# Designing a minibinder against CheW2

The target is the bacterial chemotaxis protein CheW2: MSSLVRLLGFSLSGQRYALHLDAVDRVISSVEITRLPNAPDIVLGVVNVQGRVLPVFNIRKRFGIPDKEIDLTDHLIIAHTIRRTVILLTDSVNGVIECSEQEVTKTEKIIPGMGYIEGIVKFENGMIFIHDLNQFLSLDEEKALDDALYQ

The starting binder is: SMTKKEILEILREALEEFKEYVEEKDEDDEDEDDEEILILFAEYILENPNALNDRDLRYLIKAIRAYM

Predicted complex (target, then binder):
């Protein structure tokens, strides 16, 4: 029995990233994001998804990518961490990628301390970076987000 | 503090030193996949500098230097 890794691929500024598919609830088209006062800078705001108010992460800021205006072709990935359900704003969603566990190089092995990229998959014309959402917010940022959401 | 362009130049220099280190070492070192992946990753980042933020660029440089 093969050990398969299933990933959802997405793009930011032409660079390919991925999440483990089992962390993904679903993908929706971009909608208006409501500003959340006093939220940490890494949070763009909130979106109401079927009665749930979910934070939208500013992935560009965490990756040091220049800001851009939100486009109607952008996609929202609804995903979960061990602590909460969150939304990632991405340029596009590229589909499901299947690979063997052996094709994944764990970044902790070669680049200790690289927090939110947990793995690298090499393919014929590039690399895909597997993102670890659990490390995206610091504990201080998690508390600040809770305070902004529930106060 | 350093600009991203300055950090990338440091990465370029570290990678060149690492390639020389690995080349001199390969006569005695078989099948070190980690070094190959690290070189390929660093080369990819130099061609796609927005793929990492400044913090992770610094970790990459540190990792390369630690291998030598």
């Amino acid at each position: 029995m093969s050990s398969l890794v299933r990933l959802l691929g997405f793009s930011l500024s032409g660079q390919r990233y991925a999440l483990h598919l089992d962390a993904v609830d679903r993908v929706i088209s971009s909608v208006e994001i409501t500003r959340l006062p006093n939220a940490p800078d890494i949070v763009l705001g909130v979106v109401n998804v079927q009665g749930r108010v979910l934070p939208v992460f500013n992935i560009r800021k965490r990756f040091g990518i220049p800001d851009k205006e939100i486009d109607l072709t952008d996609h929202l990935i609804i995903a979960h961490t061990i602590r909460r359900t969150v939304i990632l704003l991405t340029d596009s969603v590229n589909g499901v990628i299947e690979c063997s566990e052996q094709e994944v190089t764990k970044t902790e092995k070669i680049i200790p301390g690289m927090g939110y990229i947990e793995g690298i998959v090499k393919f014929e014309n590039g690399m895909i970076f597997i993102h670890d959402l659990n490390q995206f917010l610091s504990l201080d940022e998690e508390k600040a987000l809770d305070d902004a959401l529930y106060q | 503090s350093m600009t991203k362009k300055e950090i990338l130049e440091i990465l370029r220099e570290a990678l060149e030193e690492f390639k020389e280190y690995v080349e001199e070492k390969d006569e005695d070192d078989e099948d070190e996949d980690d070094e190959e992946i690290l070189i390929l990753f660093a080369e990819y980042i130099l061609e796609n500098p927005n793929a990492l933020n400044d913090r992770d660029l610094r970790y990459l440089i540190k990792a390369i230097r630690a291998y030598m």

All structures and outcomes here come from computational prediction, and no affinity has been measured.

## The binder's helices and the target's Lys109 and Phe129 surfaces

Step 1. The starting binder is the first template, meaning the best design so far. Its Lys4 grazes target Gly64, while Tyr44 in helix 2 hydrogen-bonds to target Gln15 and rests against Gly126, Met127 and Phe129. What does K4R+Y44F do?

Result: Predicted binding is about the same, so the template stays. Arg4 finds no steady contact. Phe44 cannot make the hydrogen bond but still meets target Gln15, Met127 and Phe129, suggesting that the ring does much of the work.

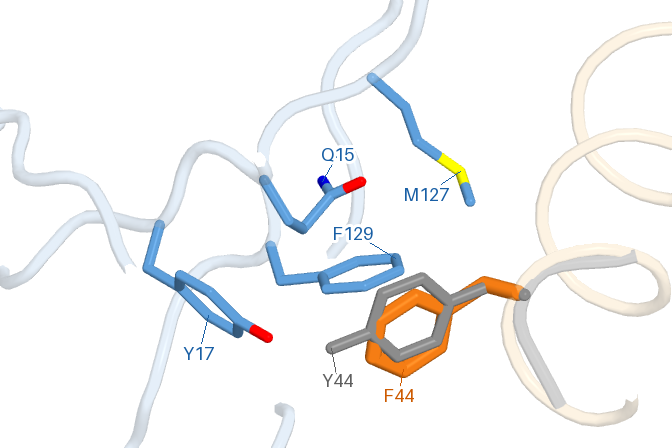
Y44F near target Gln15, Tyr17, Met127 and Phe129 (blue), with the old binder overlaid on the new pose, old side chain gray and new orange. Dashes in these pictures mark polar contacts in a single prediction; the description keeps to bonds found in a majority of the models.

Step 2. In helix 2, Asp34 forms a salt bridge with target Lys109 and touches Ile110. Binder Phe41 sits among target Ile111, Met114, Ile120, Met127 and Phe129. How does D34A+F41Y fare?

Result: It is expected to be a weaker binder, and its pose is too uncertain to read. Losing the charge pair or putting a hydroxyl in a hydrophobic patch could be responsible.

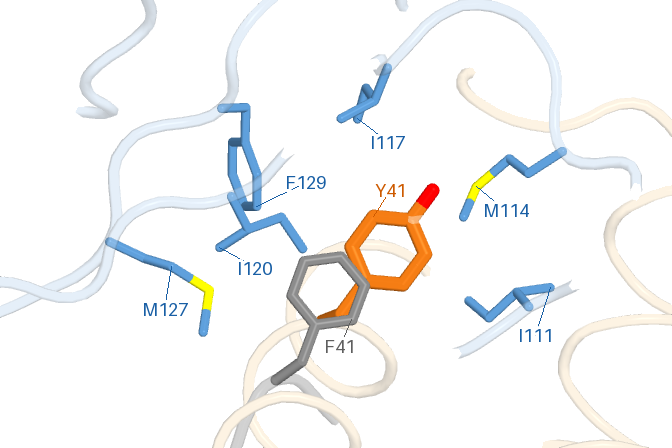
F41Y among target Ile111, Met114, Ile120, Met127 and Phe129.

Step 3. Tyr67, at the end of helix 3, only brushes target Lys109 and Ile110. What follows from Y67R?

Result: This design is expected to be a stronger binder and becomes the template. Arg67 hydrogen-bonds to the backbone of target Lys109, probably because its long, flexible side chain can bring a donor to the carbonyl.

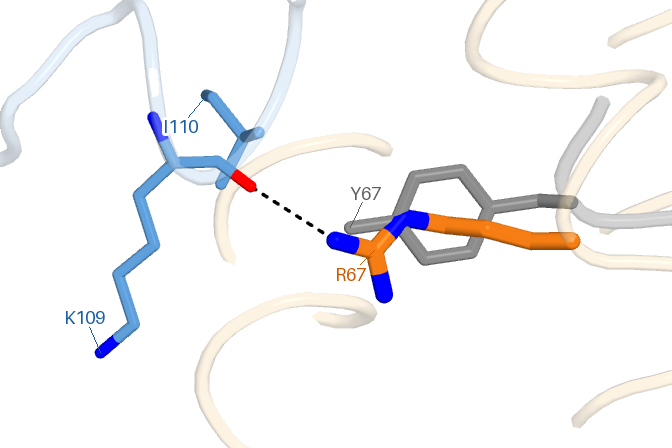
Y67R beside target Lys109 and Ile110.

Step 4. Binder Tyr44 still hydrogen-bonds to target Gln15 and lies against Gly126, Met127 and Phe129. What does Y44F do alone?

Result: A weaker binder is expected. Phe44 retains only packing with target Gln15 and Phe129, and binder Leu40 leaves target Lys122. The hydroxyl may help seat the ring here, though its loss is tolerated alongside K4R in step 1.

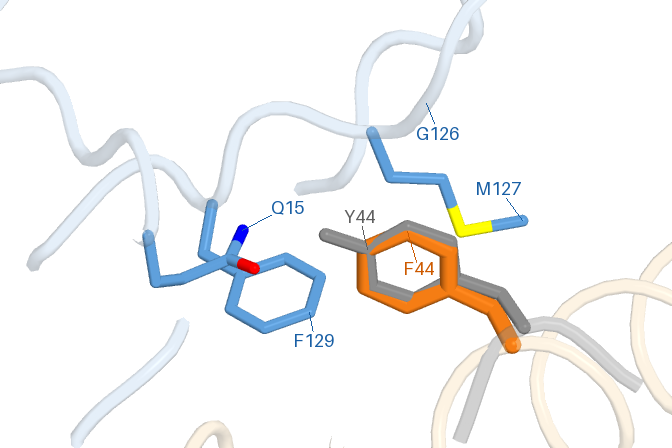
Y44F with target Gln15, Gly126, Met127 and Phe129.

Step 5. In helix 3, Arg55 skims target Gly115 and Tyr116, while Arg67 bonds to the backbone of target Lys109. What comes of R55K+R67M?

Result: The pair is expected to give a weaker binder. Lys55 has no lasting contact, and Met67 merely grazes target Ile110. Methionine's side chain cannot donate the hydrogen bond, a plausible cause.

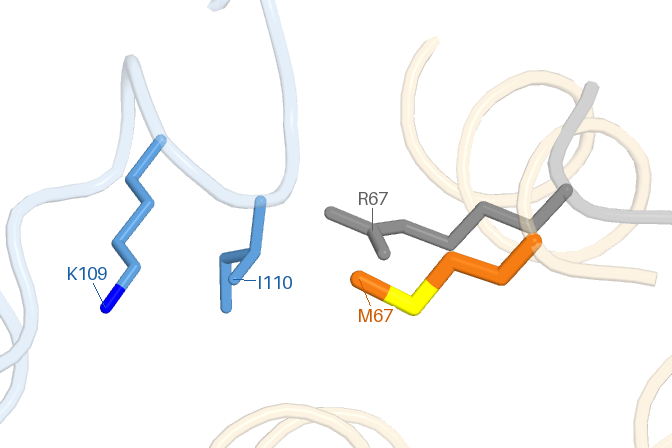
R67M beside target Lys109 and Ile110.

Step 6. With the same light contact at binder Arg55 and hydrogen bond at Arg67, what about R55K+R67Y?

Result: This too is expected to be a weaker binder. Lys55 again lacks a steady partner, and Tyr67 only brushes target Lys109 and Ile110. Undoing step 3 likely explains the loss, although R55K may contribute.

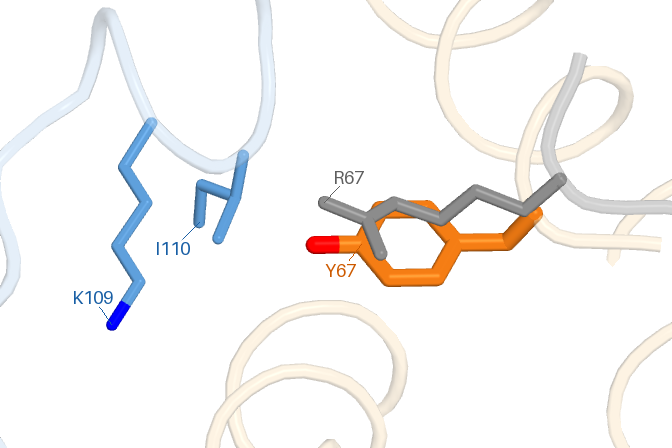
R67Y beside target Lys109 and Ile110.

## Helix 2, the following loop and helix 3

Step 7. Ile37 in helix 2 touches target Thr105, and Asp56 in helix 3 touches target Met114. How does I37F+D56Q compare?

Result: A much stronger binder is expected, and both changes enter the template. Phe37 spans target Thr105, Ile110 and Ile120. Gln56 keeps target Met114 and hydrogen-bonds to the Gly115 backbone, while binder Asp34 loses its packing against target Lys109. Broader hydrophobic cover and the amide's new bond could both help, but their shares cannot be separated.

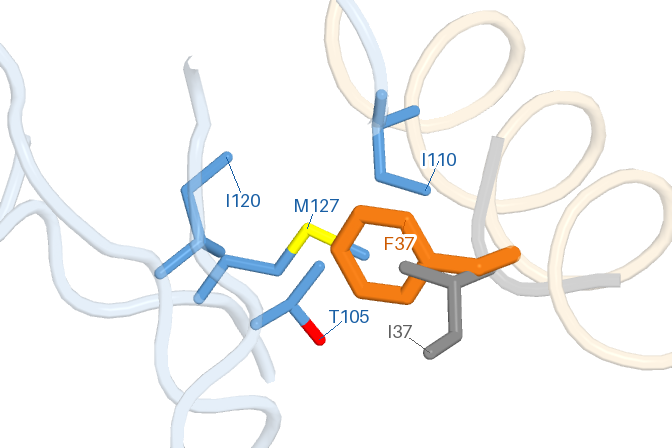
I37F among target Thr105, Ile110, Ile120 and Met127.

Step 8. Binder Tyr44 retains its bond to target Gln15 and its ring contacts, and Leu52 in the binder's loop leans on target Met114. What does Y44F+L52Q do?

Result: The variant is expected to be a much weaker binder, with no reliable pose. The drop exceeds that for Y44F alone on an earlier template, hinting that polar glutamine is a poor partner for the methionine.

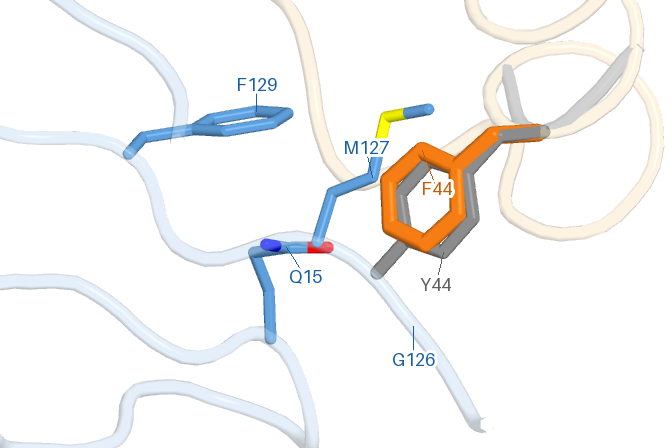
Y44F near target Gln15, Gly126, Met127 and Phe129, with the variant overlaid on the earlier design's pose.

Step 9. The ring of binder Tyr44 covers target Gln15, Gly126, Met127 and Phe129. What happens with Y44N?

Result: Predicted binding is far weaker. Asn44 reaches only target Met127. Binder Ile45 picks up target Phe129, but binder Asp34 loses its salt bridge. A short polar side chain probably cannot replace the ring's broad surface.

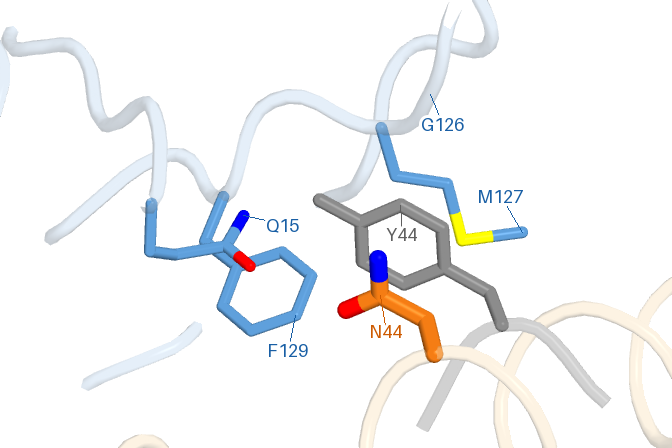
Y44N with target Gln15, Gly126, Met127 and Phe129.

Step 10. Binder Phe41 contacts target Ile111, Ile120, Met127 and Phe129, while Asn50 in the binder's loop grazes target Ile65. How does F41V+N50Y fare?

Result: Expected to be a stronger binder, it becomes the template. Val41 keeps just target Met127 and Phe129, but Tyr50 lies against target Gln15, Gly64 and Ile65, and its backbone hydrogen-bonds to target Tyr17. Binder Tyr44 leaves target Gln15 to bond with the Met127 backbone, and binder Ile45 gains target Phe129. The loop's new contacts may outweigh those lost at position 41, though neither change is tested alone.

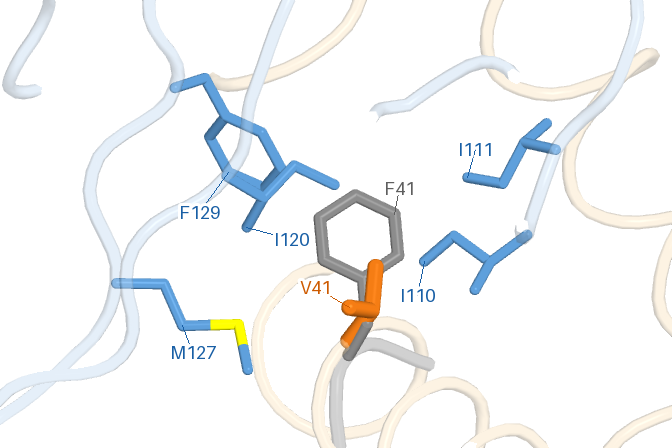
F41V among target Ile110, Ile111, Ile120, Met127 and Phe129.

## Along the target's strands

Step 11. Binder Tyr44 now rests on target Gly126, Met127 and Phe129 and bonds to the Met127 backbone. What does Y44F do in this setting?

Result: A comparable binder is expected, and the template keeps tyrosine. Phe44 preserves the packing, so the hydroxyl seems dispensable here. Binder Phe37 gains target Lys122, while binder Leu38 loses target Ile111.

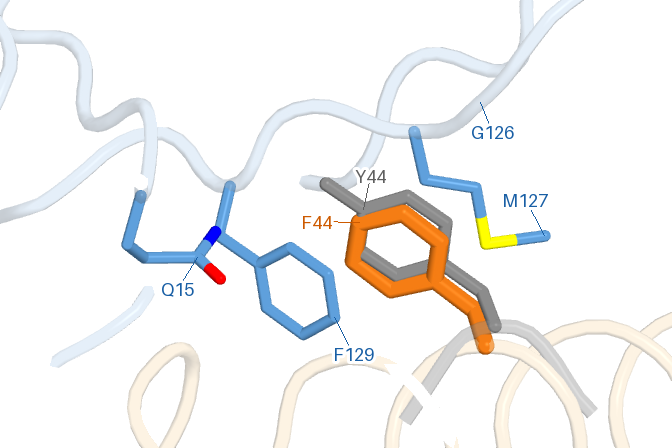
Y44F with target Gln15, Gly126, Met127 and Phe129.

Step 12. Binder Leu52 touches target Met114, and Leu60 in helix 3 touches target Ile111. What follows from L52I+L60F?

Result: This is expected to be a much weaker binder. Ile52 shifts to target Ile117 and Phe129, while Phe60 stays on target Ile111. Some contacts form elsewhere, but binder Phe37 loses target Met127, binder Ala51 loses target Gln15, and binder Arg55 loses a bond to the target's Met114 backbone. The different branching or added bulk may disturb the overall fit.

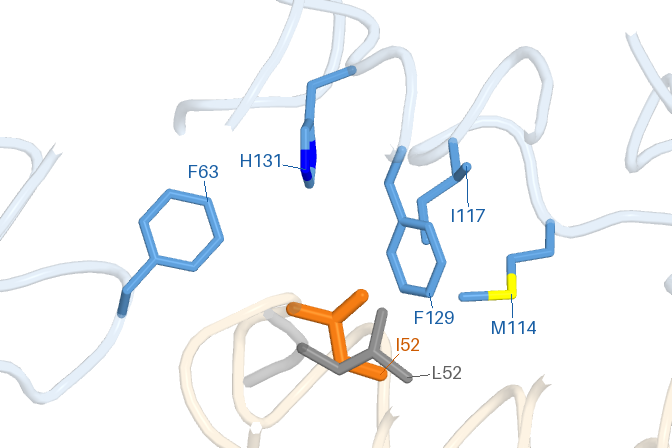
L52I among target Phe63, Met114, Ile117, Phe129 and His131.

Step 13. Leu40 in helix 2 lies against target Lys122. What does L40E do?

Result: Expected binding is essentially unchanged, and leucine stays. Glu40 keeps the contact and adds a salt bridge to target Lys122, whose benefit may be offset by the cost of stripping water from the charges.

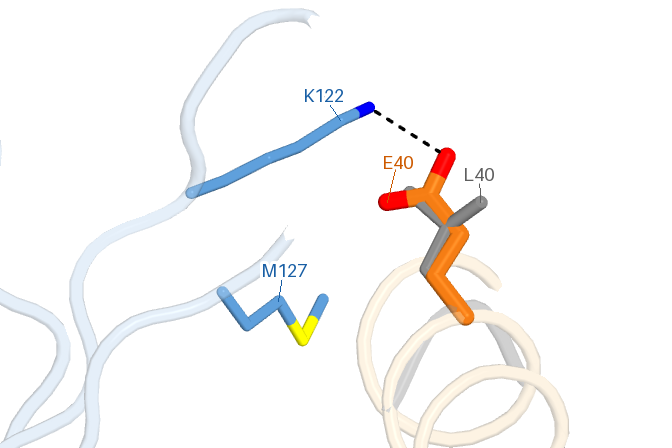
L40E beside target Lys122 and Met127.

Step 14. Binder Tyr44 still covers target Gly126, Met127 and Phe129. How does Y44L compare?

Result: A far weaker binder is expected. Leu44 meets target Met127 and Phe129 but loses Gly126 and the hydrogen bond. Since phenylalanine manages without that bond on this template, the flat aromatic ring is probably what matters.

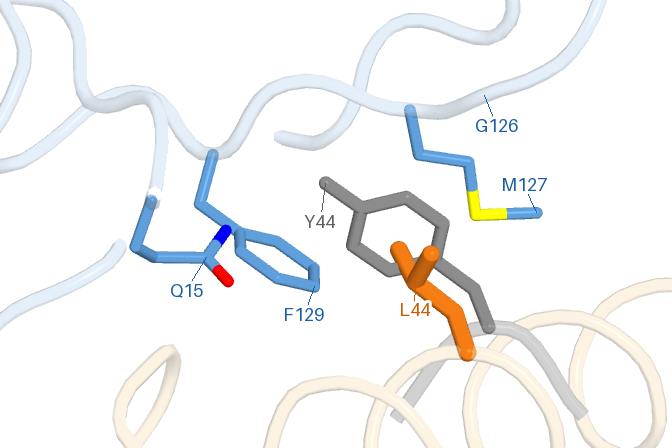
Y44L with target Gln15, Gly126, Met127 and Phe129.

Step 15. Ala51 in the binder's loop touches target Gln15. What comes of A51L?

Result: The design is expected to bind about as well, and the template stands. Leu51 meets target Tyr17 and Phe129 instead, and binder Val41 gains target Ile120. The added contacts do not explain the even outcome.

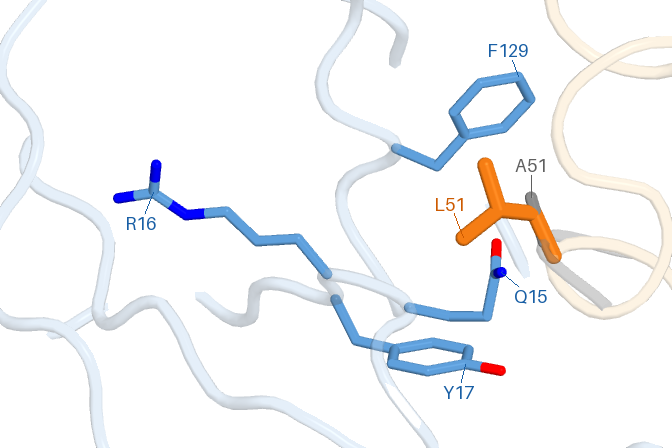
A51L near target Gln15, Arg16, Tyr17 and Phe129.

Step 16. Binder Leu40 contacts target Lys122, and binder Tyr44 bonds to the backbone of target Met127. What does L40E+Y44F do?

Result: Predicted binding holds level, so neither change is kept. Glu40 forms its salt bridge, Phe44 preserves the ring contacts, and binder Leu38 loses target Ile111. Each change seems to act as it does alone on this template.

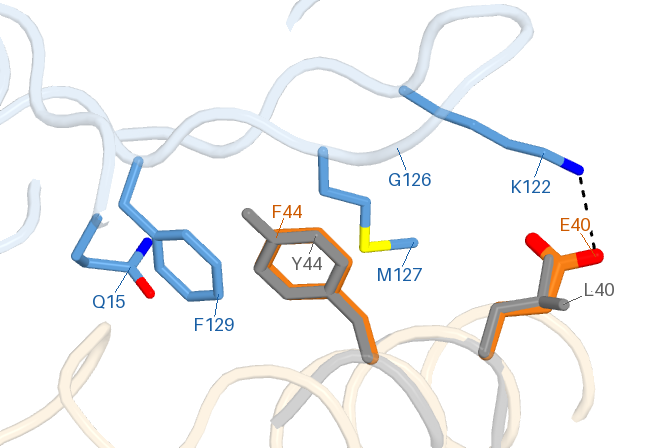
L40E+Y44F with target Gln15, Lys122, Gly126, Met127 and Phe129.

Step 17. With binder Leu40 still against target Lys122, what happens with L40I?

Result: A binder of similar strength is expected, leaving the template as it is. Ile40 touches target Met127 as well as Lys122, and the position appears tolerant.

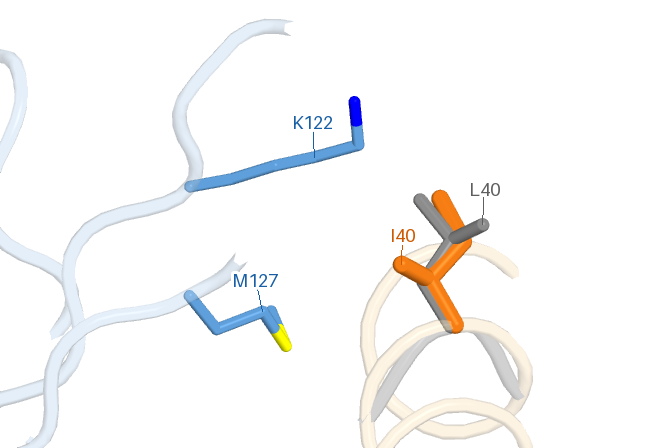
L40I beside target Lys122 and Met127.

## The whole interface

The best design is the template from step 10, carrying I37F+F41V+N50Y+D56Q+Y67R. It is expected to be a much stronger binder than the start, and its interface is predicted with confidence.

Its sequence is: SMTKKEILEILREALEEFKEYVEEKDEDDEDEDDEEFLILVAEYILENPYALNDRQLRYLIKAIRARM

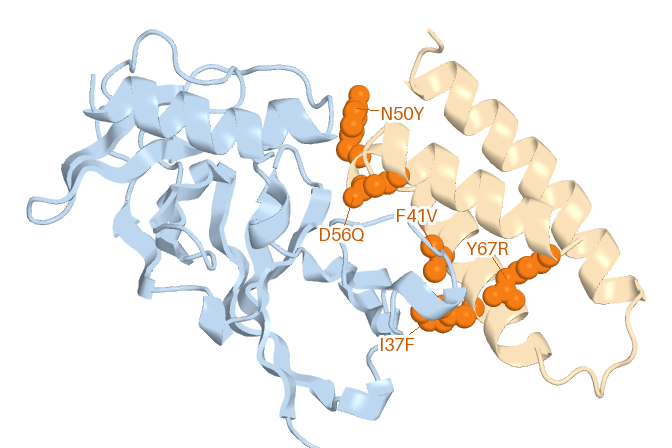
The final complex, with the target pale blue, the binder pale orange and side chains that differ from the start as orange spheres.

The predictions favor a hydrophobic face on helix 2, laid over target Ile110, Ile111, Ile120, Met127 and Phe129. Binder position 44 calls for an aromatic ring, with tyrosine the safer choice across templates. Phe37 with Gln56, and Val41 with Tyr50, are favored as pairs, each bringing a new ring onto the target. Arginine is preferred at 67, although its hydrogen bond is not among the final design's main contacts. Position 40 accepts leucine, isoleucine or glutamate, and position 51 alanine or leucine.

The predictions also favor keeping binder Leu52 against target Met114, Leu60 against target Ile111 and Asp34 paired with target Lys109, though this evidence comes only from combined changes. They argue against asparagine or leucine at 44, against replacing Arg55 and Arg67 together, and against D34A+F41Y, Y44F+L52Q and L52I+L60F.